Biochemist: The target is a heavy-metal-associated domain-containing protein from Alkalihalobacillus, or possibly one domain of it.

Target sequence: MGILIERMCGVEERCEMVEETTIAIKGMTSYQCHSTIRSALLDLAGVFAVEIYLDEEKGVITYDENKVSINELTSLIQRKGYDVE

Starting nanobody, numbered sequentially along its chain: EVQLVESGGGLVQPGGSLRLSCAASGYIPDHYVMGWYRQAPGKGREFVAAIIGDKLPFYADSVKGRFTISRDNSKNTVYLQMNSLRAEDTAVYYCAAWRVSSRTPDYWGQGTQVTVSS

Where does it sit?

Structural biologist: Mostly across the target's strands. CDR1 meets the stretch around Glu51, CDR2 reaches Phe48, Thr62 and helical Met8, and CDR3 meets Ile5, Val18 and Glu20. Every structure and binding effect here is computed, not measured. Substitutions are always in the nanobody, and the partners they touch are the target's. Each step is compared with the reference, the best design so far.

Biochemist: First come tyrosine 27 to tryptophan in CDR1, with isoleucine 52 to threonine, leucine 56 to aspartate and phenylalanine 58 to tyrosine in CDR2. Tyr27 hydrogen-bonds to Glu51; Ile52 touches Val18 and Thr62, Leu56 touches Glu16 and Phe48, and Phe58 touches Met8 and Cys9. How would you characterise the outcome?

Structural biologist: Predicted binding is impaired, and the variant cannot be placed reliably. Making CDR2's hydrophobic contacts more polar may be costly, but no substitution is isolated.

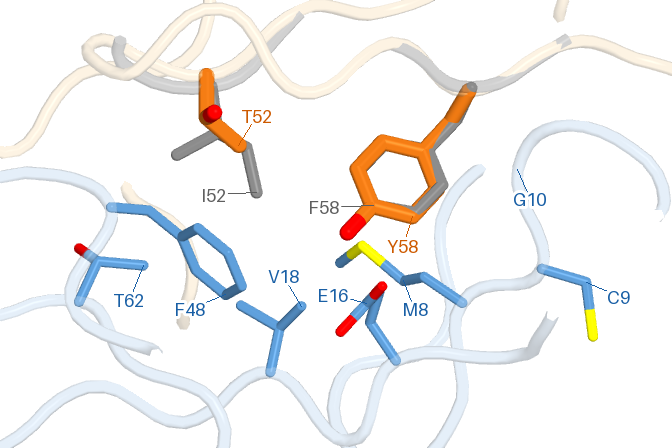
Phenylalanine 58 to tyrosine and isoleucine 52 to threonine, overlaid on the earlier pose near Met8, Cys9 and Thr62, with old side chains gray, new ones orange and target residues blue. Only one of the repeated predictions is pictured each time, with dashes for its possible hydrogen bonds; the description keeps to bonds found in a majority of the models.

Biochemist: Imagine only valine 100 to tryptophan, in CDR3, where valine touches Ile5 and Val18. How does affinity compare?

Structural biologist: Predicted affinity is far higher, so this becomes the reference. Trp100 lies against Met8, Cys9, Cys15 and Val18 and hydrogen-bonds to Val18's backbone, probably filling hydrophobic space that valine cannot. The pose shifts, bringing the nanobody's framework Tyr37 and Arg45 against the target's N-terminal loop.

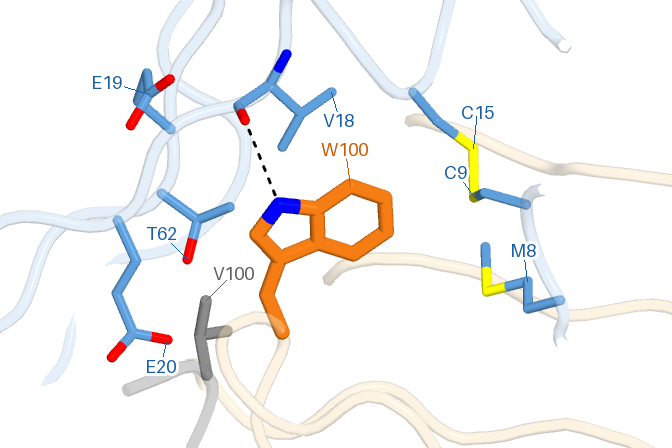
Valine 100 to tryptophan, near Met8, Cys9, Cys15 and Val18.

Biochemist: Take proline 29 to aspartate, tryptophan 98 to tyrosine, tryptophan 100 to leucine and serine 101 to lysine. Pro29 touches Glu51; in CDR3, Trp98 touches Met8, Trp100 covers that hydrophobic patch and Ser101 grazes Glu20. Is binding compromised?

Structural biologist: Yes, severely in the prediction, and no dependable pose emerges. Shrinking residue 100 is a plausible cause, as is putting an acid near Glu51.

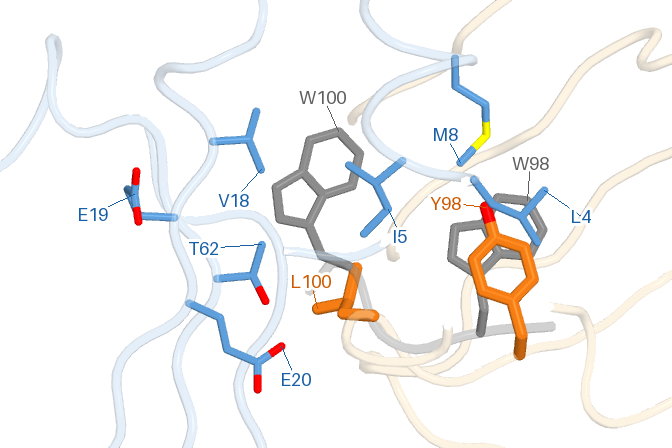
Tryptophan 100 to leucine and tryptophan 98 to tyrosine, near Ile5, Met8 and Val18.

Biochemist: Now tyrosine 27 to isoleucine, isoleucine 52 to proline, leucine 56 to phenylalanine and phenylalanine 58 to tyrosine. Tyr27 bonds to Glu51, Ile52 touches Val18, Phe48 and Thr62, and Leu56 touches Phe48. Phe58 now spans Met8, Glu12, Arg14 and Cys15. Keep, cut or indifferent?

Structural biologist: Cut; predicted binding worsens greatly, and the placement is uncertain. Isoleucine cannot supply tyrosine's hydrogen bond and proline may distort CDR2, though the causes are inseparable.

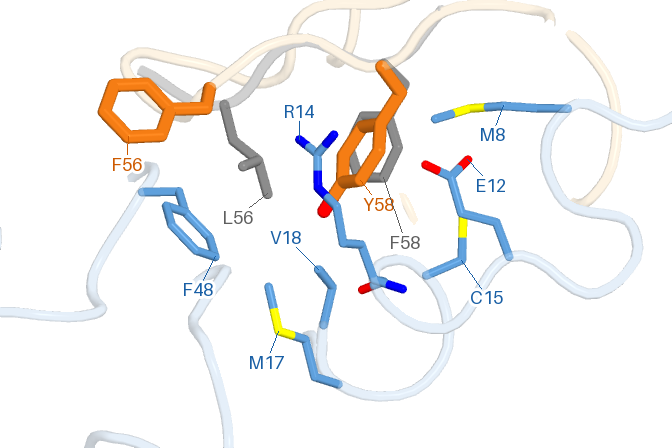
Phenylalanine 58 to tyrosine and leucine 56 to phenylalanine, overlaid on the earlier pose near Met8, Arg14 and Phe48.

Biochemist: What is the outcome of aspartate 30 to leucine with tryptophan 98 to asparagine? In CDR1, Asp30 forms a salt bridge with Arg38 and hydrogen bonds with Val50's backbone and Glu51. Trp98 touches Met8.

Structural biologist: Predicted binding is essentially unchanged, so the reference stays. Leu30 rests against Arg38 and keeps the backbone bond to Glu51, while Asn98 has no lasting partner. Neither the salt bridge nor Trp98 seems indispensable, although the nanobody's Ser101 gains a possibly compensating bond to Glu20.

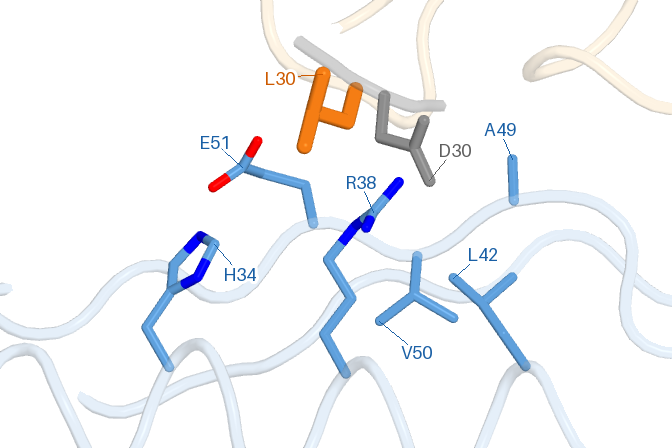
Aspartate 30 to leucine, near Arg38, Val50 and Glu51.

Biochemist: Imagine aspartate 30 to serine, lysine 55 to arginine, proline 57 to glutamine and serine 101 to lysine. Asp30 has its salt bridge, and Ser101 grazes Glu20. In CDR2, Lys55 touches Phe48 and bonds to the backbone of Leu42 and Val47, while Pro57's backbone bonds to Arg14. How does affinity compare?

Structural biologist: It is predicted to be higher, and all four carry forward. Ser30 gives up the salt bridge but adds a hydrogen bond to Glu51. Arg55 and Gln57 preserve their predecessors' contacts, and Lys101 lies against Glu20. Less negative charge may suit this acidic target, but the credit belongs to the group.

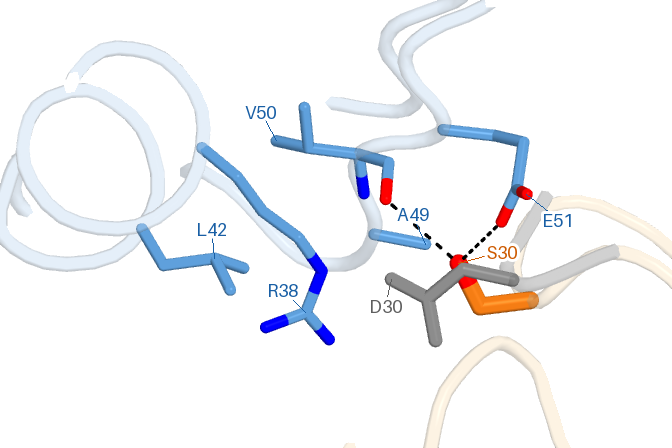
Aspartate 30 to serine, near Arg38, Val50 and Glu51.

Biochemist: Do tyrosine 32 to tryptophan in CDR1 and aspartate 54 to asparagine in CDR2 compromise binding? Neither old residue has a steady partner.

Structural biologist: They don't; they strengthen it in the prediction, and both join the reference. Trp32 still has no steady partner, and Asn54 merely brushes Phe48. The nanobody's Arg55 gains contact with Leu42, but Arg99 loses its salt bridge to Glu20 and Trp100 its bond to Val18. These contacts don't explain the gain.

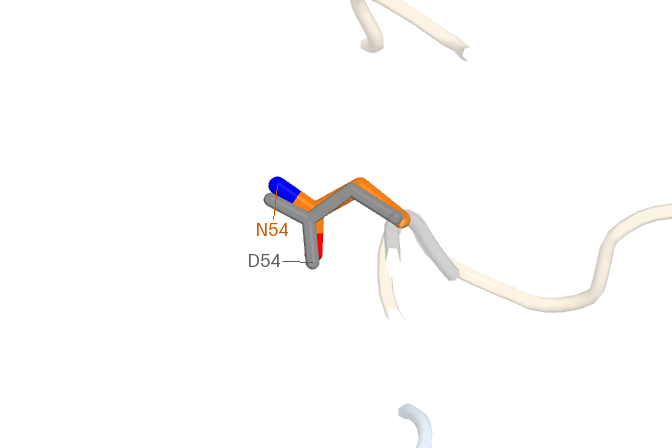
Aspartate 54 to asparagine, with no target residue close enough to draw.

Biochemist: Your call on serine 30 to tyrosine, alanine 50 to valine, phenylalanine 58 to asparagine and tyrosine 59 to phenylalanine? Ser30 bonds to Val50 and Glu51. In CDR2, Ala50 touches Met8, Phe58 spans Met8 to Cys15, and Tyr59 skims Glu12.

Structural biologist: Cut; predicted binding falls sharply, with no trustworthy pose. Losing the ring at 58 could remove substantial packing, and the larger residues at 30 and 50 might crowd the interface.

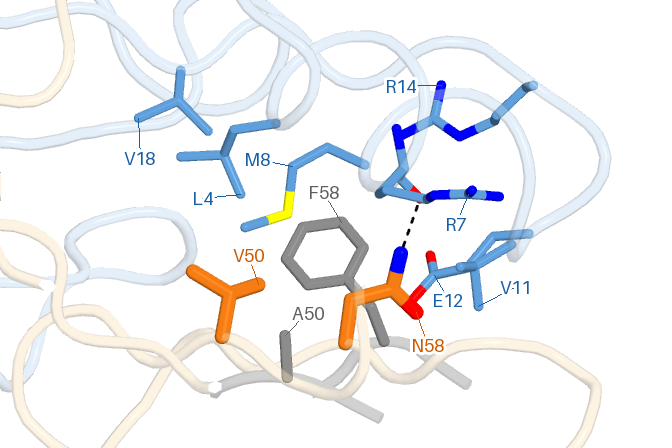
Phenylalanine 58 to asparagine and alanine 50 to valine, near Met8, Glu12 and Arg14.

Biochemist: Characterise arginine 55 to glutamate alone. Arg55 bonds to the backbone of Leu42 and Val47 and touches Leu42 and Phe48.

Structural biologist: Predicted binding is impaired. Glu55 retains only the Phe48 contact. Lysine and arginine can both donate hydrogen bonds to backbone carbonyls, whereas glutamate cannot, which probably explains the loss.

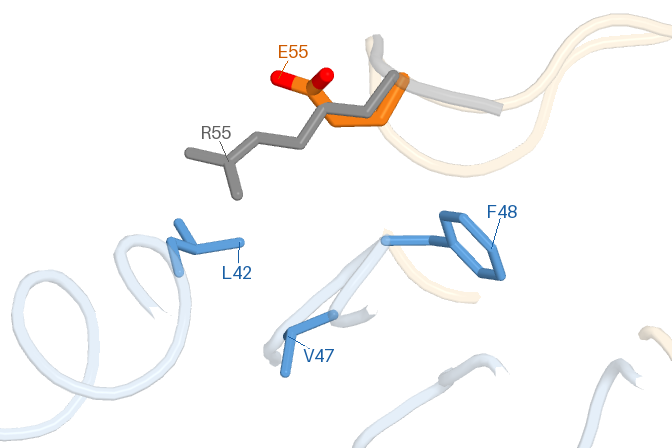
Arginine 55 to glutamate, near Leu42, Val47 and Phe48.

Biochemist: Suppose we have arginine 55 to glycine and tryptophan 100 to isoleucine. Arg55 makes those same bonds, and Trp100 touches Met8, Cys9, Cys15, Val18 and Glu20. Where is affinity then?

Structural biologist: Far below the reference, as modelled, and the complex is poorly defined. Glycine has no side chain to offer and isoleucine covers less than tryptophan, so two anchors probably weaken together.

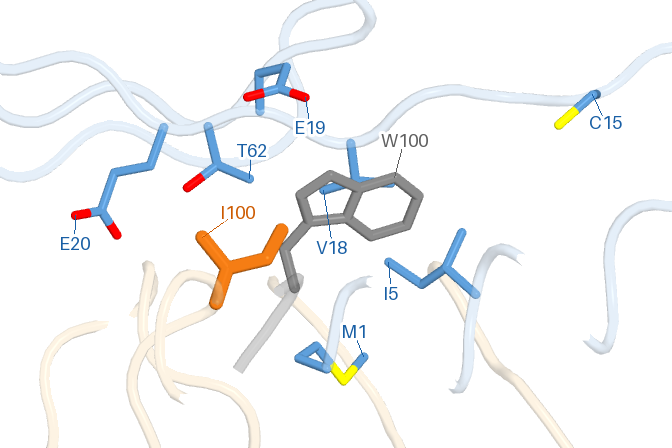
Tryptophan 100 to isoleucine, near Cys15, Val18 and Glu20.

Biochemist: Tell me if serine 30 to threonine with lysine 101 to tyrosine compromises binding. Ser30 bonds to Val50 and Glu51, while Lys101 now only grazes Glu20.

Structural biologist: Yes, predicted binding suffers badly. Thr30 keeps serine's bonds and Tyr101 adds one to Glu20's backbone. However, the pose shifts, and the nanobody's Tyr37 and Arg45 lose contacts with Leu4, Ile5 and Glu6. That loss may outweigh the local gain.

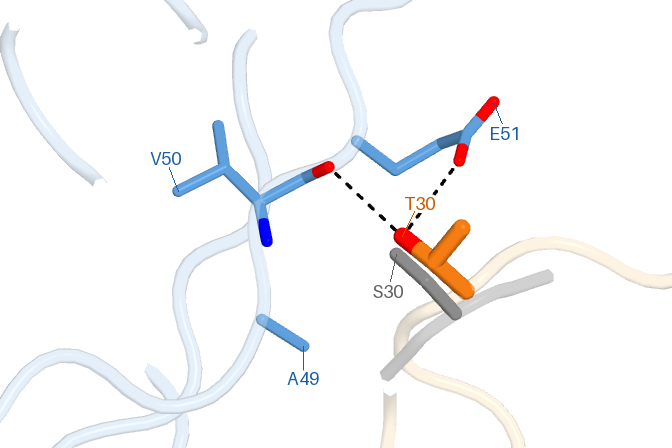
Serine 30 to threonine, near Ala49, Val50 and Glu51.

Biochemist: Next are tyrosine 27 to phenylalanine, leucine 56 to phenylalanine, phenylalanine 58 to histidine and tryptophan 98 to leucine. Tyr27 bonds to Glu51, Leu56 touches Phe48, and Phe58 and Trp98 share Met8. Keep or cut?

Structural biologist: Cut; predicted binding is much worse, and no convincing arrangement appears. Position 27 loses its hydroxyl and 58 becomes smaller and more polar, but neither can be singled out.

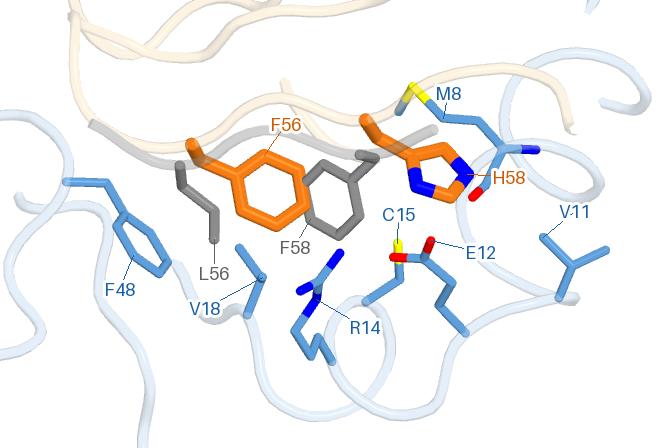
Phenylalanine 58 to histidine and leucine 56 to phenylalanine, near Met8, Arg14 and Phe48.

Biochemist: What comes of phenylalanine 58 to valine by itself? The ring touches Met8, Glu12, Arg14 and Cys15.

Structural biologist: Predicted binding is greatly impaired. Val58 reaches only Met8 and Glu12, the pose shifts, and framework contacts with Leu4, Ile5 and Glu6 are lost. Hydrophobicity alone seems insufficient; phenylalanine's broad ring probably helps seat the whole nanobody.

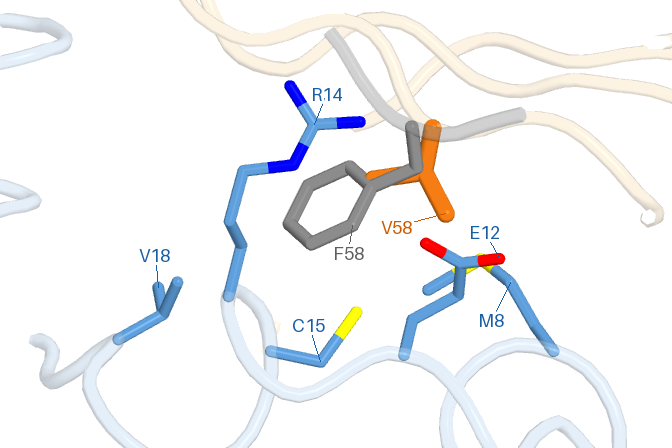
Phenylalanine 58 to valine, near Met8, Glu12, Arg14 and Cys15.

Biochemist: Imagine only arginine 103 to glutamine, in CDR3, where arginine just brushes Arg7. How does affinity compare?

Structural biologist: Predicted affinity is comparable, so Arg103 stays. Gln103 settles against Arg7, and the nanobody's Thr104 reaches Ile5. These contacts are probably too peripheral to matter much.

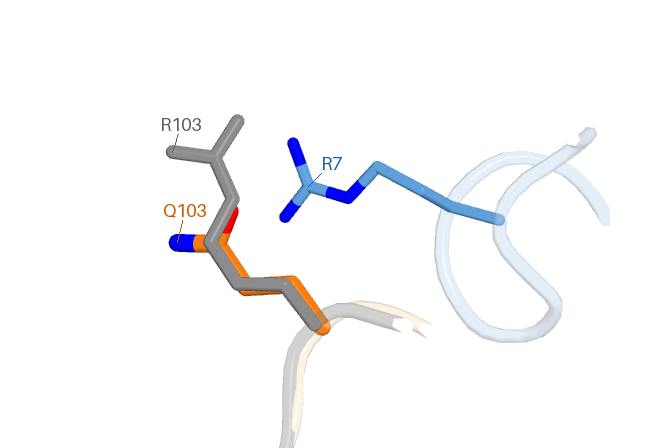
Arginine 103 to glutamine, beside Arg7.

Biochemist: Consider glutamine 57 to arginine, tryptophan 98 to tyrosine, tryptophan 100 to valine and threonine 104 to leucine. Gln57's backbone bonds to Arg14, Trp98 touches Met8, Trp100 covers its patch, and Thr104 has no steady partner. Is binding compromised?

Structural biologist: Yes, heavily, by prediction. Val100 keeps only Val18, Arg57 loses Arg14, Tyr98 moves to Leu4 and Leu104 skims Met1. The pose shifts and framework contacts go. Reversing the earlier tryptophan gain is the likeliest cause, though it is not isolated here.

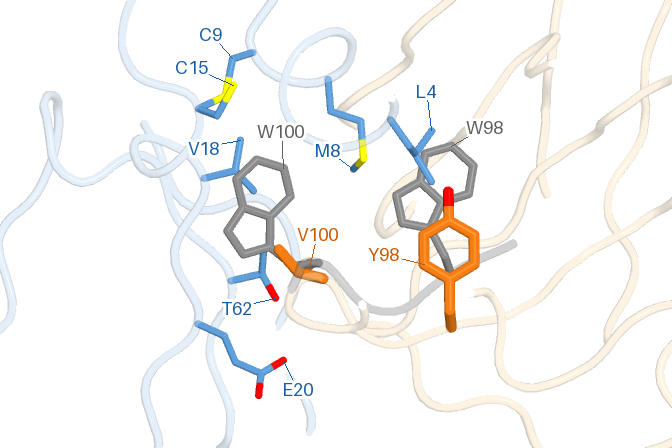
Tryptophan 100 to valine and tryptophan 98 to tyrosine, near Leu4, Met8 and Val18.

Biochemist: Give me a call on serine 30 to phenylalanine with leucine 56 to phenylalanine. Ser30 bonds to Val50 and Glu51, and Leu56 touches Phe48.

Structural biologist: Cut; predicted binding drops steeply. Phe30 touches Ala49 but keeps only the backbone bond to Glu51. Phe56 adds Arg14 and Val18, while the nanobody's Phe58 loses Met8 and Arg14, and Tyr27 loses its packing against Glu51. The new rings may displace better-placed neighbours.

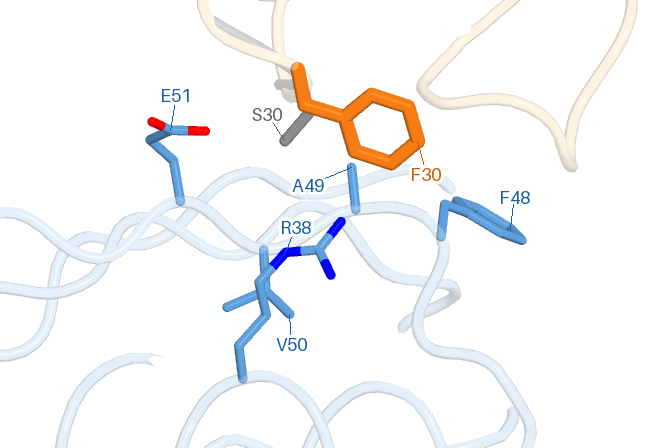
Serine 30 to phenylalanine, near Ala49, Val50 and Glu51.

Biochemist: And the outcome of leucine 56 to isoleucine with tyrosine 59 to serine? Leu56 touches Phe48, and Tyr59 skims Glu12.

Structural biologist: Predicted binding is strongly impaired, with no reliable placement. Such modest contacts don't explain so large a loss; the pair might alter CDR2's shape.

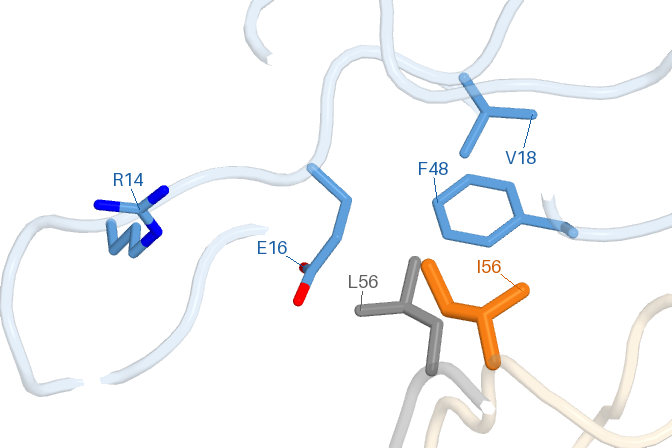
Leucine 56 to isoleucine, near Arg14, Val18 and Phe48.

Biochemist: Which design is best overall?

Structural biologist: The one combining Ser30, Trp32, Asn54, Arg55, Gln57, Trp100 and Lys101. It is predicted to bind far better than the start, with moderate confidence in its interface.

Final sequence: EVQLVESGGGLVQPGGSLRLSCAASGYIPSHWVMGWYRQAPGKGREFVAAIIGNRLQFYADSVKGRFTISRDNSKNTVYLQMNSLRAEDTAVYYCAAWRWKSRTPDYWGQGTQVTVSS

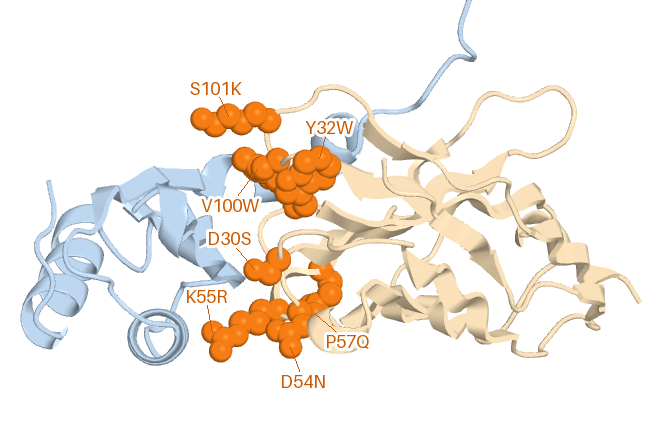
The whole final complex, with the target pale blue, the nanobody pale orange and side chains that differ from the start as orange spheres.

Biochemist: So what does this target want from a binder?

Structural biologist: The predictions favor large aromatics around the target's Met8 and Cys15, specifically the nanobody's Trp100 and Phe58. They also favor a long, positive hydrogen-bond donor at 55, facing the backbone of Leu42 and Val47. These positions have the clearest evidence, from single substitutions.

With less certainty, they favor the nanobody's Tyr27 and Ser30 bonding to Glu51, Leu56 against Phe48, and a pose that holds framework Tyr37 and Arg45 against the target's N-terminal loop. Position 103 tolerates glutamine, and 98 may have some latitude.

They argue against shrinking 58 or 100 and against an acid at 55. Aromatics at 30 or 56 also look risky, though they appear only alongside other substitutions. A new local contact seems to count for little if the main anchors slip.